# Fitting an antibody to a Leptospira leucine-rich repeat protein

This site posed a problem of mixed chemistry. Leucines, isoleucines and phenylalanines offered nonpolar surface, but they lay among glutamates, arginines and exposed backbone, groups that are costly to bury without a polar partner. The target was a leucine-rich repeat domain-containing protein from Leptospira borgpetersenii, possibly a single domain of it, and the binder was an antibody Fv. All structures and binding effects described here were computed, not measured.

Target: MGRHIRTLPKEIVQLQRLQDLFLSGNRFIKLPKEIGQLQNLRELDLSENQLTNLPNEIGQLQNLRELDLSENNFSPQERKKIQNLLPNCEITWDK

Starting binder: VH: QVQLQQSGGGLVQPGGSMKIFCAASGFSFAVLNFDWVRQSPEKGLEWVAEIQSILFLYETYYAESVKGRFTITRDDSKSRMSLQMNSLRAEDTGIYYCSGHDSKPDYWGQGTTVTVSS VL: DIQLTQTPLSLPVSLGDQASISCRSSQSLLFSPSIYKLHWYLQKPGQSPKLLIYKASNRYSGVPDRFSGSGSGTDFTLKISSVEAEDLGVYFCSQSLDDPTFGGGTKLEIK

The prefixes H: and L: mark the binder's heavy and light chains, numbered sequentially rather than by an antibody scheme. Residues without a prefix belong to the target. Each trial was built on and compared with the reference, the best design up to that point, which was initially the starting binder.

## Trial 1

The changes were S to I at position H:28, in CDR-H1, and F to Y at H:56, in CDR-H2. The serine had no steady contact, while the phenylalanine nestled among I5, L23, N26 and F28. Predicted binding was down against the reference, which was kept.

H:I28 found no partner either. H:Y56 hydrogen-bonded to N26 and touched G2 and F28, but left I5 and L23. A hydroxyl probably suited this largely nonpolar spot poorly.

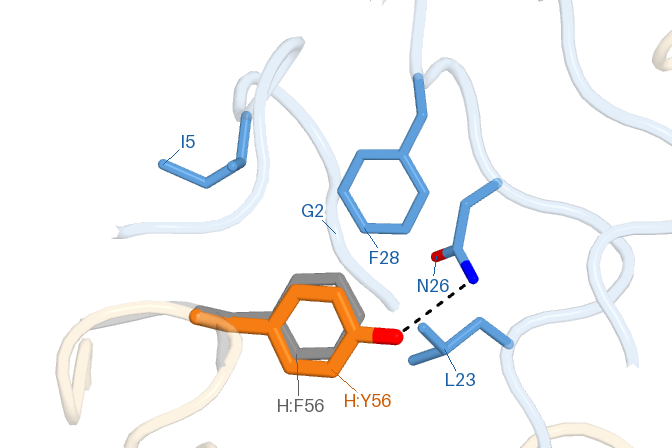
F to Y at H:56 near I5, L23, N26 and F28, with the old side chain gray, the new one orange and target residues blue. These views use one predicted model apiece and draw its polar contacts as dashes; the description keeps to bonds found in a majority of the models.

## Trial 2

F to L at position L:31 replaced a CDR-L1 ring lying along G25, N26 and R27. D to N at L:99 neutralized a CDR-L3 residue salt-bridged to R3. The predicted outcome for engagement of the target was essentially no change, and neither was adopted.

H-bonding to R3 survived through L:N99, whereas L:L31 only grazed G25 and R27. Apparently neither the ring nor the charge was essential.

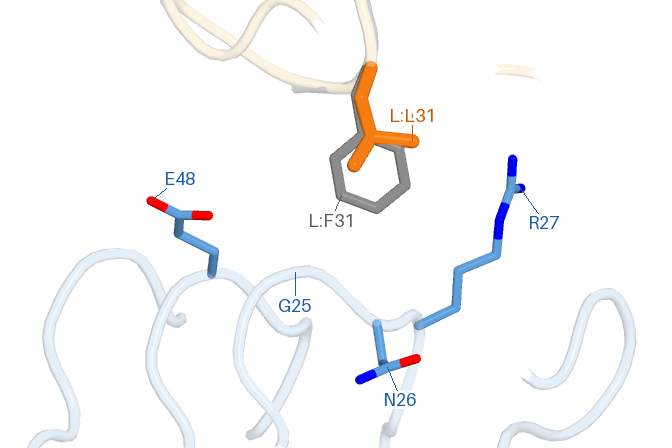
F to L at L:31 beside G25, N26 and R27.

## Trial 3

This trial combined P to Y at position H:105, in CDR-H3, with S to T at L:34, in CDR-L1. Neither original residue touched the target consistently. There was reason to expect much stronger binding, and the pair became the reference.

H:Y105 settled against F22, and L:T34 hydrogen-bonded to E71. Covering an aromatic strand residue with another ring plausibly helped, though this trial could not divide the credit.

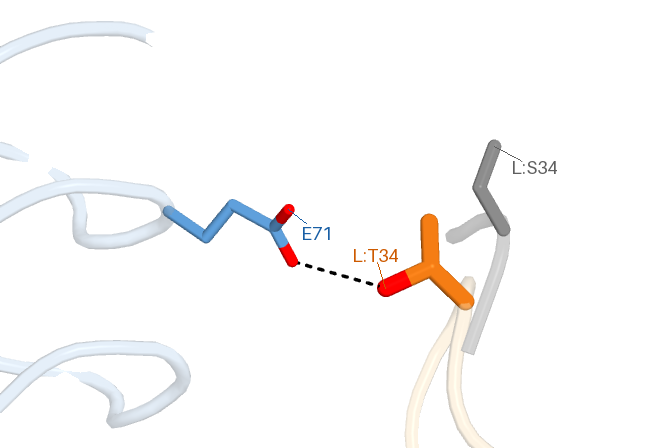
S to T at L:34 beside E71.

## Trial 4

A to I at position H:30 enlarged a CDR-H1 residue that brushed L15. S to L at H:103 replaced a CDR-H3 serine hydrogen-bonded to the backbone of F22, L23 and S24. Together they pushed predicted binding sharply downward and were discarded.

H:I30 leaned on L15, but H:L103 kept only a contact with S24. H:Y105 also lost F22, and H:I54 lost L15. The likeliest cause was that leucine could not satisfy the backbone groups the serine had paired with.

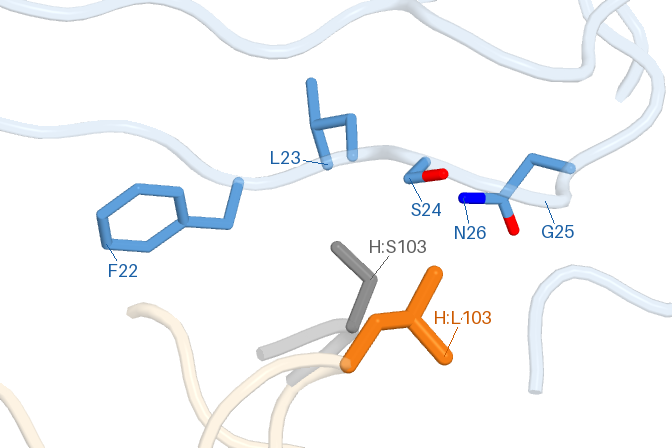
S to L at H:103 against F22, L23 and S24.

## Trial 5

Both changes fell in CDR-H2: I to K at position H:54, which touched E11, Q14 and L15, and L to W at H:57, which rested on P9. They lowered computed affinity, so the reference stood.

H:W57 spread over I5, L8 and P9. H:K54 stayed against E11 and hydrogen-bonded to Q14, but gave up L15. Losing nonpolar cover on the target's helical stretch may have outweighed those gains.

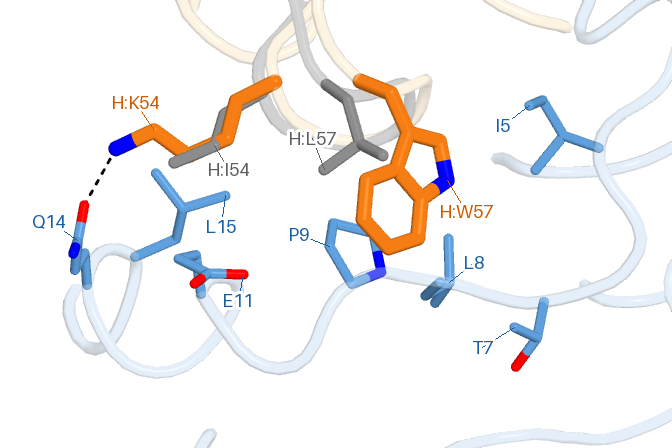
I to K at H:54 and L to W at H:57, near I5, L8, P9, E11, Q14 and L15.

## Trial 6

K to Y at position H:104 altered a CDR-H3 residue lying against F22, and I to V at L:35 shortened a CDR-L1 residue touching E48. Modelled binding fell relative to the reference, and both were dropped.

Each new residue kept its predecessor's partner, so the contacts did not explain the loss. The lysine had salt-bridged E43 in the starting model, and its charge may still have mattered, although that bridge was not evident in the reference.

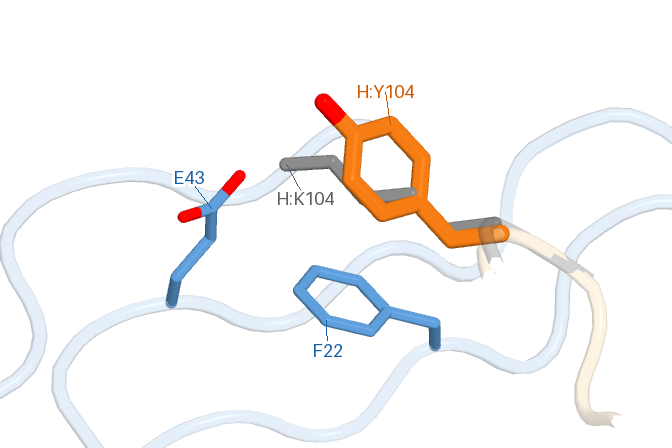
K to Y at H:104 near F22 and E43.

## Trial 7

In CDR-H2, Q to H at position H:52 replaced a residue skimming G2 and R3, and I to S at H:54 replaced the one against E11, Q14 and L15. The computed result was a loss of engagement, and the reference was retained.

H:H52 remained marginal, near R3, while H:S54 abandoned the isoleucine's partners and merely grazed P9. Serine was probably too small and polar to cover that surface.

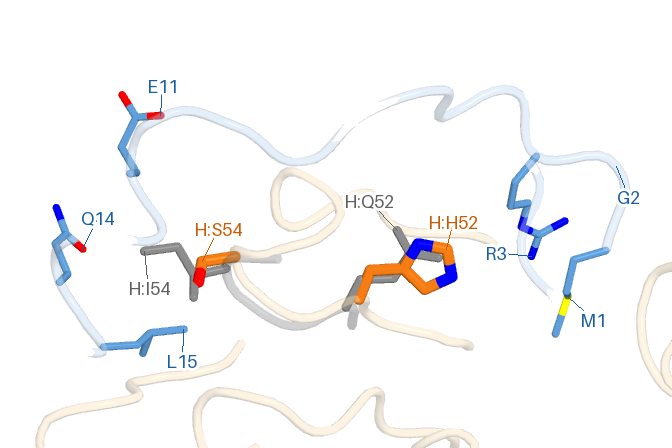
Q to H at H:52 and I to S at H:54, with G2, R3, E11, Q14 and L15.

## Trial 8

L to F at position H:32 altered a CDR-H1 residue with no steady target contact. It came with D to N at L:99, again replacing the aspartate paired with R3. The models gave reason to expect stronger binding, and both changes entered the reference.

L:N99 hydrogen-bonded to R3. H:F32 stayed off the target, but its neighbor H:V31 gained L21, while H:L55 lost L15. Since the asparagine had come with no gain in trial 2, the phenylalanine may have helped by repositioning its loop, but neither change was tested alone.

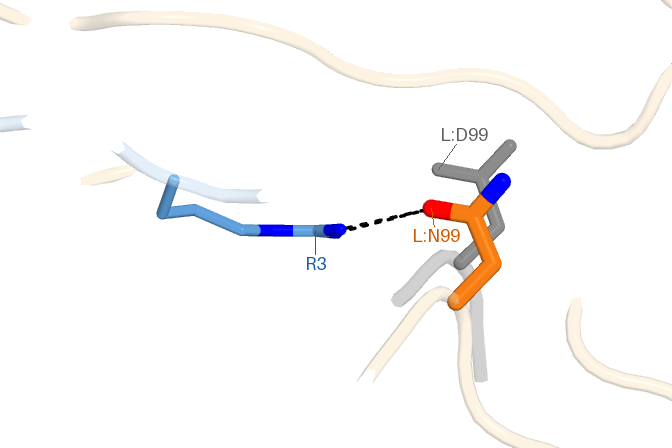
D to N at L:99 facing R3.

## Trial 9

CDR-L1 received F to Y at position L:31, along G25, N26 and R27, and T to S at L:34, the hydrogen-bond partner of E71. Basically, predicted binding went nowhere, and the reference stayed.

L:Y31 kept N26 and R27 and made a backbone hydrogen bond to R27. L:S34 only brushed E71. That this cost nothing evident suggested the gain in trial 3 owed more to H:Y105.

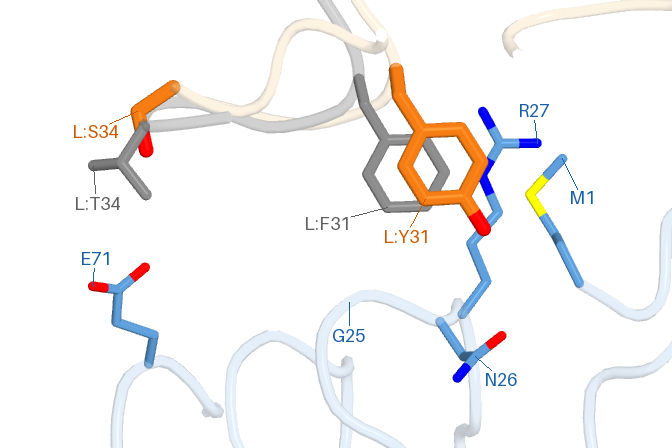
F to Y at L:31 and T to S at L:34, near G25, N26, R27 and E71.

## Trial 10

F to V at position H:56 shrank the residue among I5, L23, N26 and F28, while L to F at H:57 enlarged the one on I5 and P9. The pair reduced predicted affinity and was set aside.

H:V56 retained only F28 of its old partners and made a backbone hydrogen bond to R6. H:F57 lay on R6 and P9, and several surrounding contacts shifted. As with tyrosine in trial 1, the loss coincided with H:56 leaving I5 and L23, suggesting that phenylalanine fitted there particularly well.

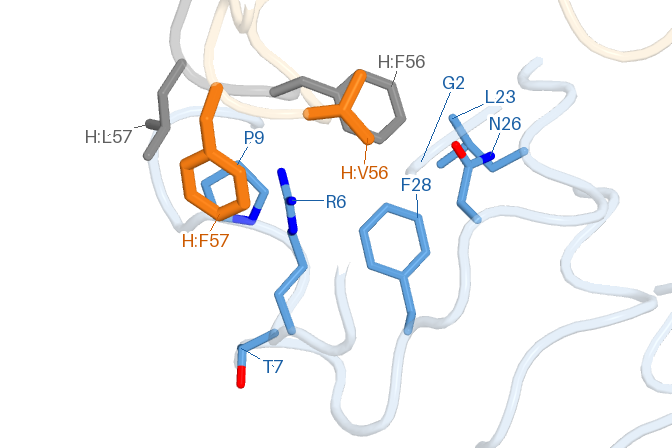
F to V at H:56 and L to F at H:57, near R6, P9, L23, N26 and F28.

## Trial 11

In CDR-H3, S to W at position H:103 replaced the serine bonded to the F22 to S24 backbone, and Y to D at H:105 replaced the ring on F22. Computed binding dropped far below the reference, which was kept.

H:W103 touched M1, F22, L23 and N26 but made none of the serine's hydrogen bonds. H:D105 had no steady contact, and H:D102 slipped off F22. As in trial 4, backbone pairing and aromatic cover disappeared together, and added bulk evidently could not compensate.

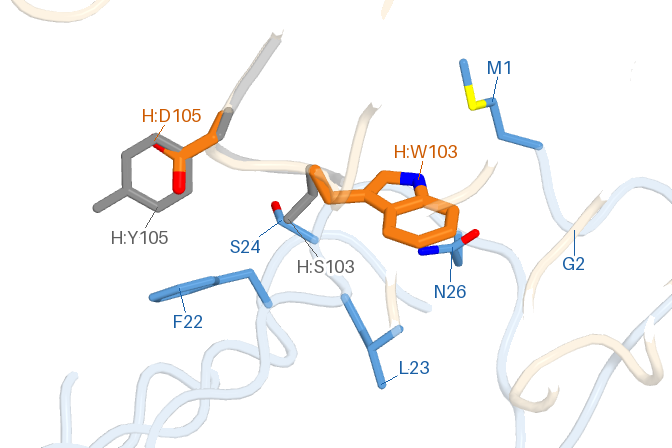
S to W at H:103 and Y to D at H:105, near M1, F22, L23, S24 and N26.

## Trial 12

I to F at position H:54, against E11 and L15, accompanied P to W at L:100, a CDR-L3 residue just within reach of R3. Predicted engagement came out about the same, and neither was carried forward.

H:F54 extended across P9, E11, I12, Q14 and L15, while L:W100 made no steady contact. H:V31 lost L18 and H:L57 lost P9, so the larger ring may have traded contacts with its neighbors.

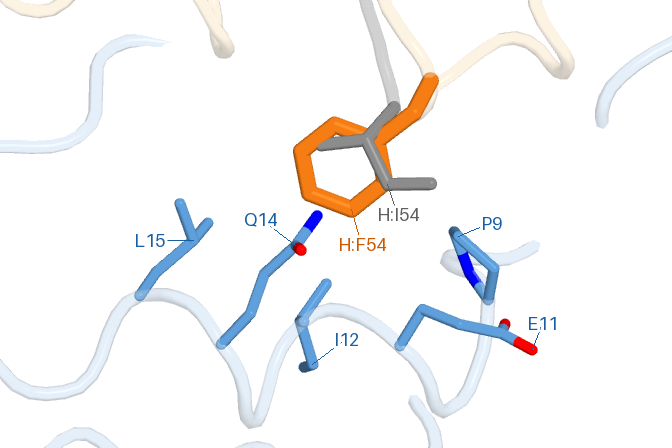
I to F at H:54 over P9, E11, I12, Q14 and L15.

## Trial 13

S to A at position H:28 trimmed a residue grazing L18, and E to R at H:50 reversed a CDR-H2 charge salt-bridged to R3. Binding was expected to be neither stronger nor weaker, leaving the reference in place.

H:A28 still grazed L18. H:R50 lay against M1, as did H:W47 and H:Y61, while R3 lost its links to H:50, H:Y61 and L:N99. The target's N-terminus seemed adaptable enough to exchange one set of contacts for another.

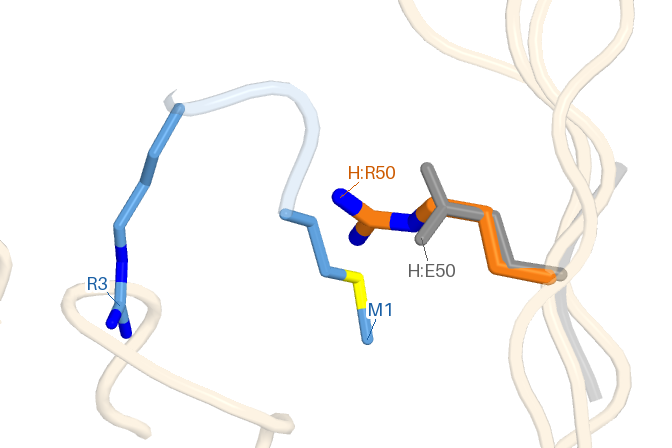
E to R at H:50 near M1 and R3.

## Trial 14

The changes were K to F at position H:104, against F22, and I to K at L:35, against E48. They moved predicted binding downward and were not kept.

H:F104 stayed on F22, and L:K35 formed salt bridges with E48 and E71. However, H:S103 lost its bond to the L23 backbone, and L:T34 its bond to E71. Exposed salt bridges often gain little over solvation, and these may not have offset the disturbance. Both aromatic replacements of H:K104 had now accompanied losses, each alongside a change at L:35.

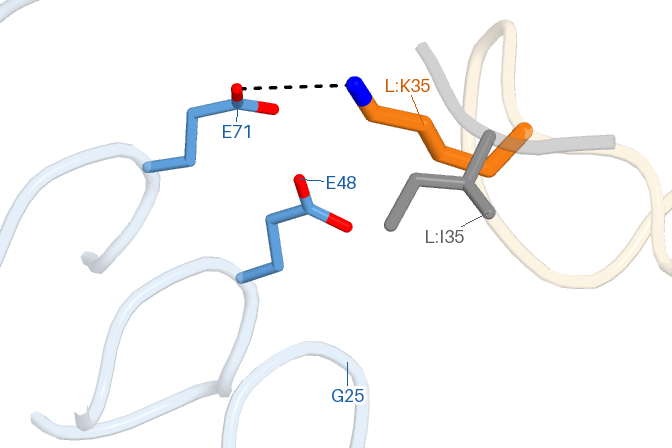
I to K at L:35 near E48 and E71.

## Trial 15

I to T at position H:54, on E11 and L15, was paired with I to E at L:35, on E48. Modelled affinity decreased, and the reference held.

H:T54 withdrew to a faint contact with P9, much as serine had. L:E35 placed a negative charge close to E48. Lost nonpolar cover and charge repulsion were both plausible causes.

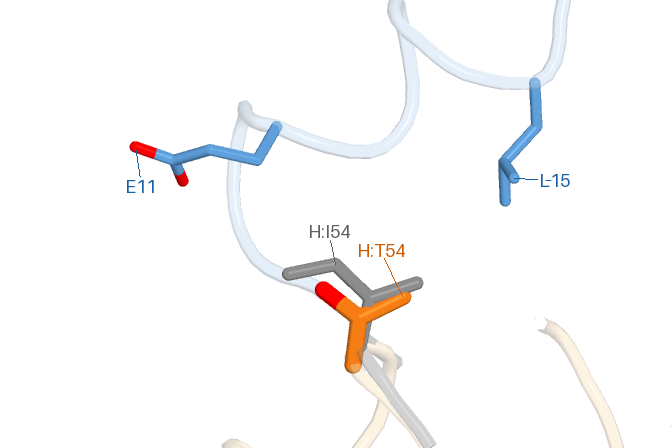
I to T at H:54 near E11 and L15.

## Trial 16

I to L at position H:54 reshaped the side chain on E11 and L15, and F to K at L:31 replaced the ring along G25, N26 and R27. Predicted binding was flat against the reference, which remained.

H:L54 kept E11 but not L15, and L:K31 sat near the like charge of R27. Position L:31 again appeared permissive. At H:54, a sizeable nonpolar side chain seemed to matter more than the L15 contact itself.

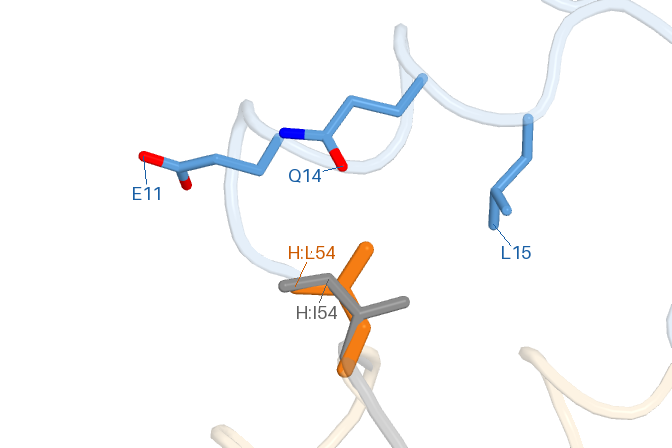
I to L at H:54 near E11, Q14 and L15.

## Trial 17

A to R at position H:30 lengthened the residue brushing L15, and T to S at L:34 again replaced the partner of E71. The modelled outcome was no real change in engagement, and neither was adopted.

H:R30 lay against L15 and hydrogen-bonded to Q14, including its backbone, while L:S34 lost E71. These polar contacts were probably worth little, or else the gain and loss cancelled.

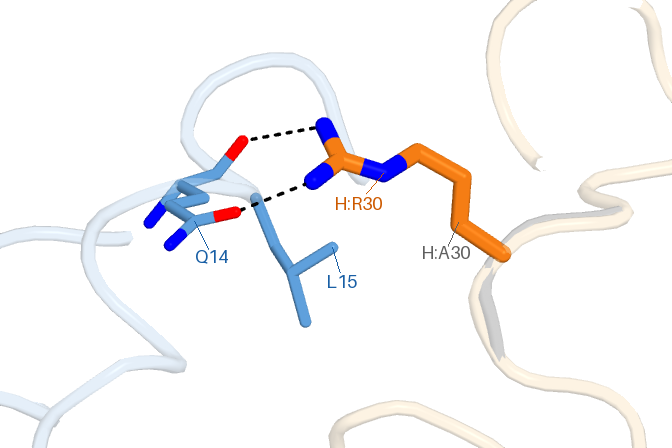
A to R at H:30 beside Q14 and L15.

## What the target wanted

The best design was that of trial 8, carrying L to F at H:32, P to Y at H:105, S to T at L:34 and D to N at L:99. It was predicted to bind far better than the start, with a confidently modelled interface.

Final binder: VH: QVQLQQSGGGLVQPGGSMKIFCAASGFSFAVFNFDWVRQSPEKGLEWVAEIQSILFLYETYYAESVKGRFTITRDDSKSRMSLQMNSLRAEDTGIYYCSGHDSKYDYWGQGTTVTVSS VL: DIQLTQTPLSLPVSLGDQASISCRSSQSLLFSPTIYKLHWYLQKPGQSPKLLIYKASNRYSGVPDRFSGSGSGTDFTLKISSVEAEDLGVYFCSQSLDNPTFGGGTKLEIK

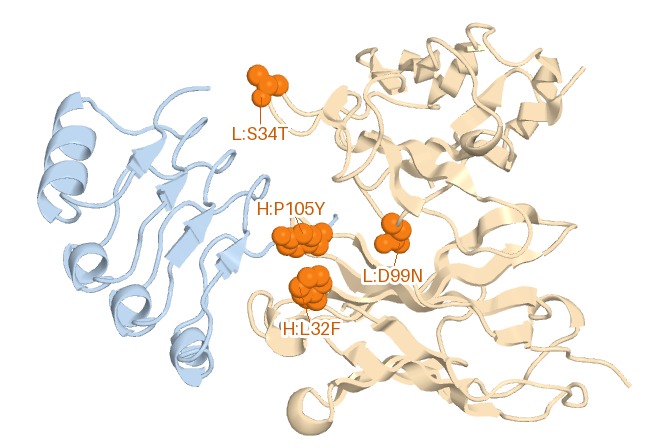
The final complex, with the target pale blue, the binder pale orange and side chains that differ from the start as orange spheres.

Because changes came in pairs, the preferences at single positions remained inferences. In CDR-H3, the predictions favored a small hydrogen-bonding serine at H:103 for the F22 to S24 backbone, with tyrosine at H:105 and lysine at H:104 against F22. In CDR-H2, they favored phenylalanine at H:56 among I5, L23, N26 and F28, a substantial nonpolar residue (I, L or F) at H:54 by E11, and leucine at H:57 on P9. H:V31 covered L15, L18 and L21, perhaps helped by phenylalanine at H:32. Isoleucine at L:35, beside E48, fared better than any design that replaced it.

Position L:31, the E71 hydrogen bond and the salt bridges to R3 appeared negotiable. The predictions argued against bulk at H:103, polar residues at H:54, a hydroxyl or a smaller side chain at H:56, and aromatics at H:57 or H:104. They also gave no support to adding peripheral contacts at the expense of backbone pairing and nonpolar fit.